The target was a thioredoxin fold domain-containing protein from Ilumatobacteraceae, possibly a single domain of a longer chain.

Target sequence: MNINTETREKRNLFARTRADAATTSPTVEPVIELDDDSFPTAITGCITIVDFWAPWCGPCKTLHPMFDKLADKHGTHPKLQFARVNVDTSPSAAEAFNIQSIPTLVVLNQSGQELDREVGLPGKRRLQRLARNARHTLSKGERQ

The binder was an antibody Fv with a heavy chain (HC) and a light chain (LC), each numbered sequentially.

Starting design: VH: EVQLQESGTELVKPGASVKISCKASGYTSTRATMHWVKQRPEQGLEWIGYIYLRTGLTKYNEKFKVKATLTADQSSSTAYMQLNSLTSEDSAVYFCKRRDLSEENYEYWGQGTTLTVSS VL: DIELTQSPSSLSASLGGKVTITCKASQDVFSGLGWYQHKPGKGPRLLIHYTSELQPGIPSRFRGSGSGRDYSFSISNLEGGDIATYYCLQIKFGYTFGGGTKLEIK

The site centred on the target's P91–F97 helix and the loops on either side, including D88, N98 and Q100. It extended to W56, D36, the F39–I43 helical segment and S111–Q113. Residues without an HC or LC label belong to the target. All structures and effects on binding were computed, not measured.

## Step 1: LC Y95G

LC Y95G made predicted binding much weaker than in the starting design, the current lead. This CDR-L3 tyrosine had hydrogen-bonded to E95. Glycine removed both ring and hydroxyl, probably leaving a gap beside the helix, and the variant could not be placed reliably.

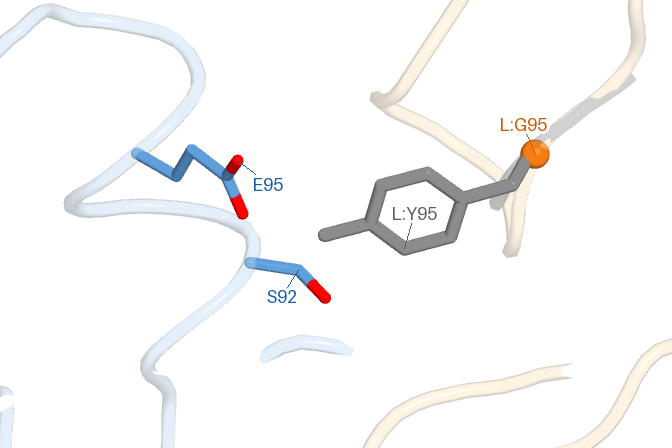
LC Y95G is shown near S92 and E95, with the old side chain gray, the new one orange and target residues blue. Each close-up shows one of several predicted models, with close polar atoms joined by dashes; some don't hold up in repeat predictions, and the text doesn't count them.

## Step 2: LC Y95L

With LC Y95L, predicted affinity fell sharply, and the binding geometry was uncertain. Leucine offered hydrophobic bulk but no hydrogen bond to E95, suggesting that bulk alone was insufficient.

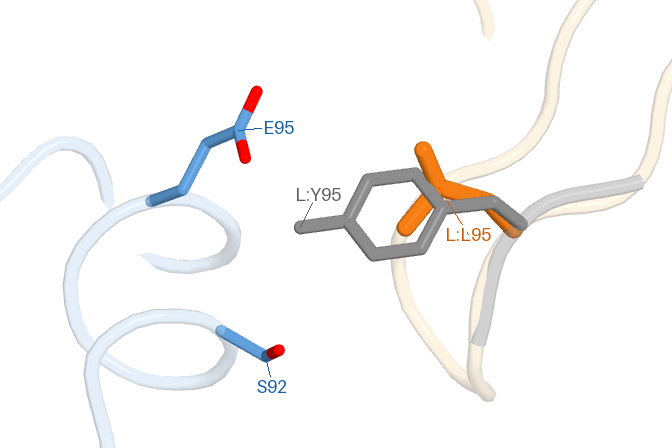
LC Y95L, laid onto the earlier design's pose, is shown near S92 and E95.

## Step 3: HC R54K+E103M

HC R54K+E103M scored about level with the current lead, which was retained. In CDR-H2, lysine preserved the arginine's salt bridge to D88 and lay against that residue, but lost contact with W56. In CDR-H3, methionine only grazed Q100, as glutamate had.

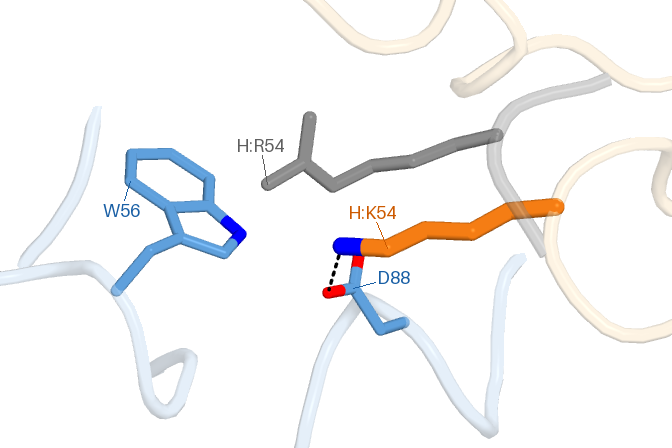
HC R54K is shown with W56 and D88.

## Step 4: HC T55V

HC T55V was disfavored by the calculation. The CDR-H2 threonine had made only marginal contact with D88. Valine has a similar shape but no hydroxyl, which may have suited the acidic neighbour or the loop less well. No dependable pose emerged to test either idea.

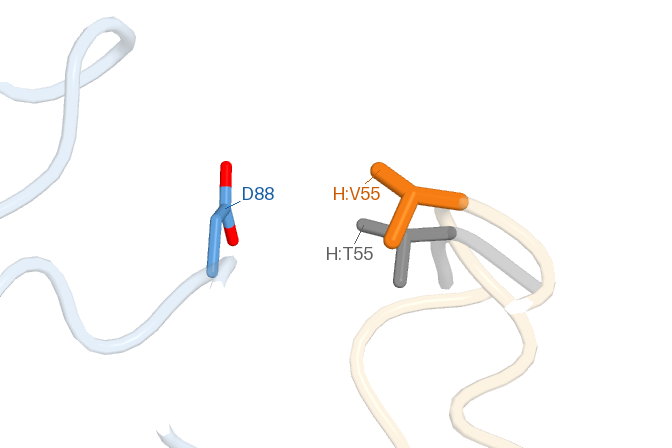
HC T55V is shown beside D88.

## Step 5: HC R54K+LC F30Q

HC R54K+LC F30Q scored far below the current lead, with no well-defined binding mode. HC R54 had engaged W56 and D88, while LC F30 in CDR-L1 had rested against S111 and G112. Because HC R54K had been tolerated in step 3, replacing the aromatic ring with a flexible polar side chain was the likelier cause, though it was not tested alone.

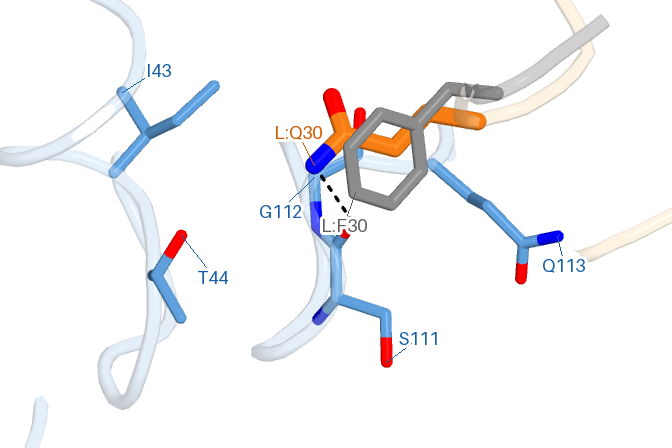
LC F30Q is shown with I43, T44, S111, G112 and Q113.

## Step 6: HC R54L

HC R54L left predicted affinity essentially unchanged and was not adopted. Leucine lay against D88, giving up the salt bridge and the W56 contact, while LC H49 gained a hydrogen bond to N98. The positive charge therefore appeared dispensable, perhaps because exposed salt bridges compete with water.

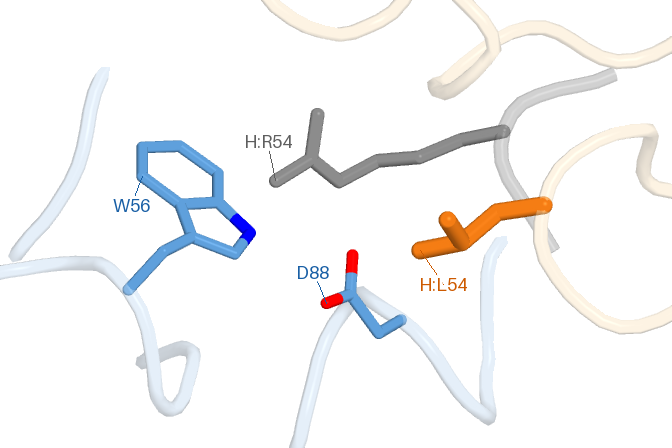
HC R54L is shown with W56 and D88.

## Step 7: HC K97Y+LC G94S

Predicted affinity rose with HC K97Y+LC G94S, and this variant became the current lead. Neither position, in CDR-H3 and CDR-L3 respectively, contacted the target consistently before or after. Elsewhere, LC F93 gained contacts with F39 and A93, LC H49 hydrogen-bonded to N98, and HC K59 lost its salt bridge to D37. An indirect effect on loop shape was plausible, but neither change could be credited individually.

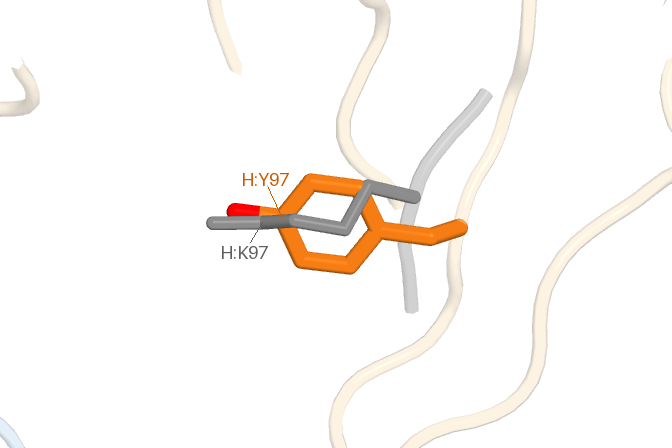
HC K97Y is shown with no target residue close enough to be drawn.

## Step 8: LC Y50M

LC Y50M weakened predicted binding. The CDR-L2 tyrosine had hydrogen-bonded to the A96 backbone and contacted F97 and N98. Methionine kept only the N98 contact, and LC F30 lost touch with Q113. The end of the helix probably suited a rigid ring carrying a hydrogen-bond donor.

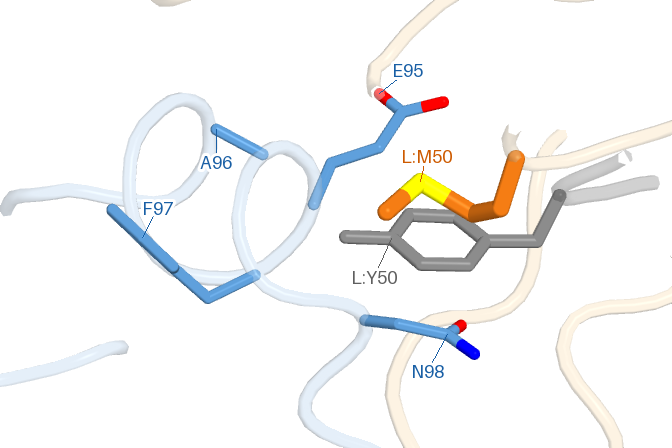
LC Y50M is shown with E95, A96, F97 and N98.

## Step 9: LC E53Y

The calculation strongly disfavored LC E53Y and could not settle on a pose. The CDR-L2 glutamate had hydrogen-bonded to N98. Tyrosine may have disrupted that bond or crowded the neighbouring loop.

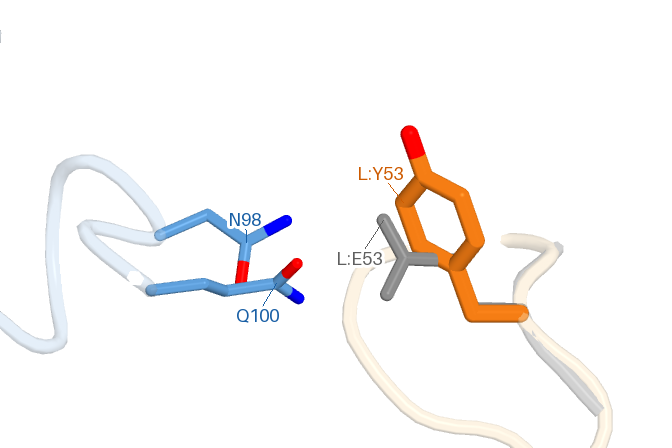
LC E53Y, laid onto the earlier design's pose, is shown near N98 and Q100.

## Step 10: LC Y95I

LC Y95I scored far below the current lead, and its placement was unreliable. The tyrosine had both lain against E95 and hydrogen-bonded to it. Like glycine and leucine, isoleucine lacked the ring and the hydroxyl, so either or both may have mattered.

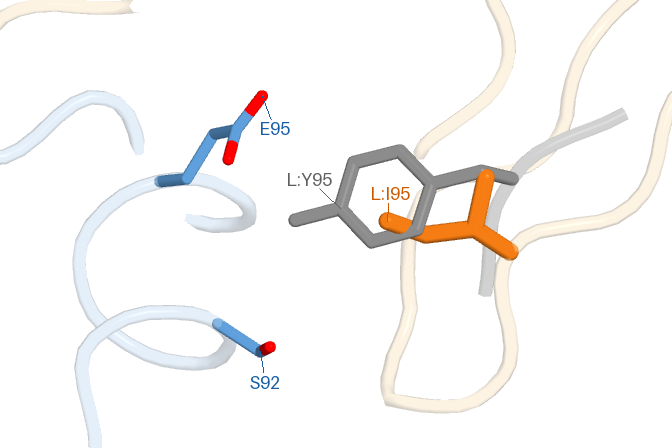
LC Y95I is shown near S92 and E95.

## Step 11: HC T33L

HC T33L strengthened predicted binding and was carried forward. In CDR-H1, threonine had contacted P91, whereas leucine reached both P91 and E95. HC Y50 also gained a hydrogen bond to the S92 backbone. Better nonpolar coverage of the helix apparently outweighed the loss of the HC R99 salt bridge to E95, the LC H49 bond to N98 and the LC Y50 contact with F97.

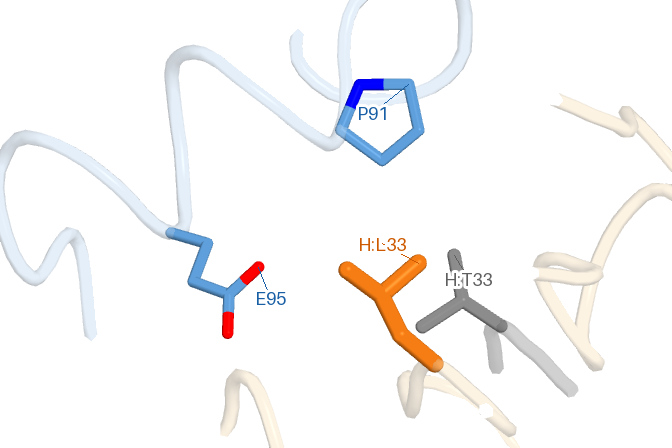
HC T33L is shown with P91 and E95.

## Step 12: LC K92S

LC K92S was favored by the calculation and became the current lead. The CDR-L3 lysine had lain against A96 and hydrogen-bonded to its backbone, while serine only brushed it. HC Y50 lost its bond to the S92 backbone, but LC F30 gained contact with I43. The local contacts did not explain the gain, although the shorter side chain may have let LC F30 settle closer.

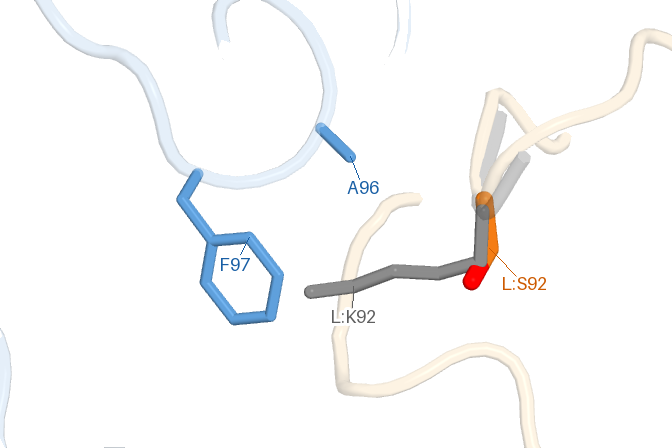
LC K92S is shown with A96 and F97.

## Step 13: HC E103N+LC F30S

Predicted affinity dropped steeply with HC E103N+LC F30S, and the binder adopted a different pose. HC E103 had formed a backbone-to-backbone hydrogen bond with Q100, whereas asparagine made no lasting contact. LC F30 had covered I43, S111 and G112, but serine ended up against P91. Losing the aromatic anchor could explain the shift, though the two changes were not separated.

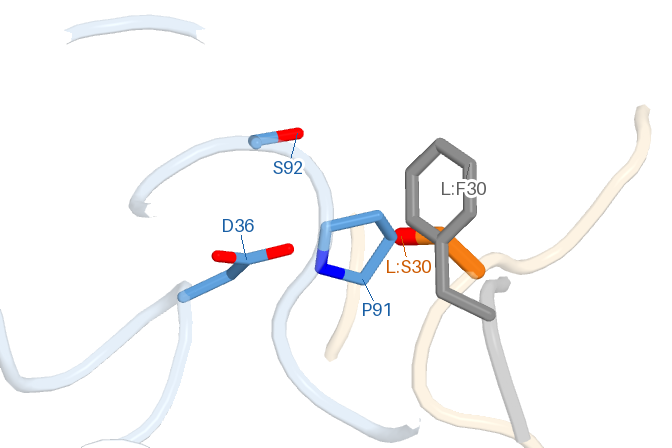
LC F30S is shown with D36, P91 and S92, with the old binder laid onto the new pose.

## Step 14: LC F30H+E53L

LC F30H+E53L scored below the current lead. Histidine kept the G112 contact, reached F97 and hydrogen-bonded to the S111 backbone, but lost I43. Leucine, like the glutamate in this lead, only skimmed N98. LC H49 regained its bond to N98, while LC Y50 touched F97 and exchanged its bond to the E95 backbone for one to E114. The added polar contacts may not have compensated for lost hydrophobic packing, but neither change was isolated.

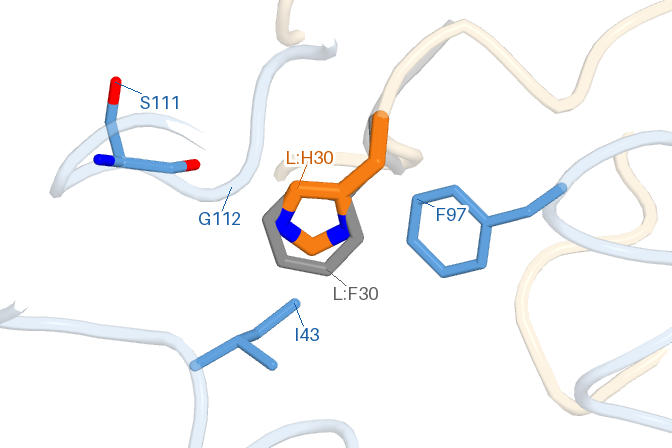
LC F30H is shown with I43, F97, S111 and G112.

## The final design and the target's preferences

The best design came from step 12 and carried HC T33L+K97Y and LC K92S+G94S. Its predicted binding was much stronger than at the start, and its interface was modelled with confidence.

Final design: VH: EVQLQESGTELVKPGASVKISCKASGYTSTRALMHWVKQRPEQGLEWIGYIYLRTGLTKYNEKFKVKATLTADQSSSTAYMQLNSLTSEDSAVYFCYRRDLSEENYEYWGQGTTLTVSS VL: DIELTQSPSSLSASLGGKVTITCKASQDVFSGLGWYQHKPGKGPRLLIHYTSELQPGIPSRFRGSGSGRDYSFSISNLEGGDIATYYCLQISFSYTFGGGTKLEIK

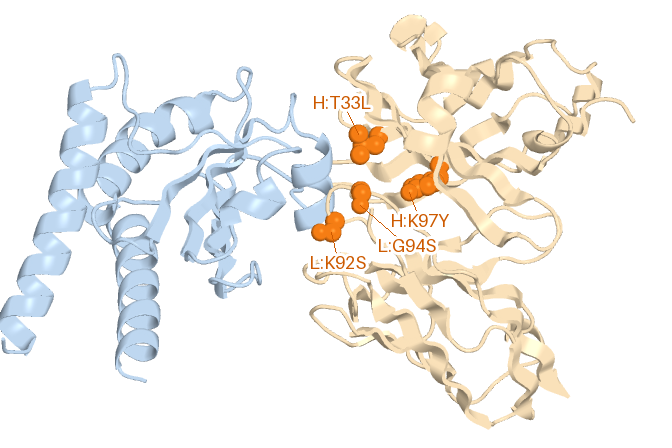
The final complex is shown with the target pale blue, the binder pale orange and side chains that differ from the start as orange spheres.

The predictions favored nonpolar coverage of the central helix, with HC L33 and HC L101 against P91 and E95, and tyrosine hydrogen bonds from HC Y50 to S92 and HC Y52 to D88. On the light chain, they favored tyrosine at LC 95, bonding to S92 and E95, and at LC 50, bonding to the helix backbone. LC F93 covered the patch around F39, P40 and F97, while LC F30 spanned I43, S111 and G112. Serine was preferred to lysine at LC 92, and HC Y97 and LC S94 were favored as a pair.

HC 54 tolerated the loss of its charge. The calculations argued against nonaromatic replacements for either light-chain tyrosine, valine at HC 55 and tyrosine at LC 53. Every variant with a more polar residue at LC 30 also scored lower, although each carried a second change.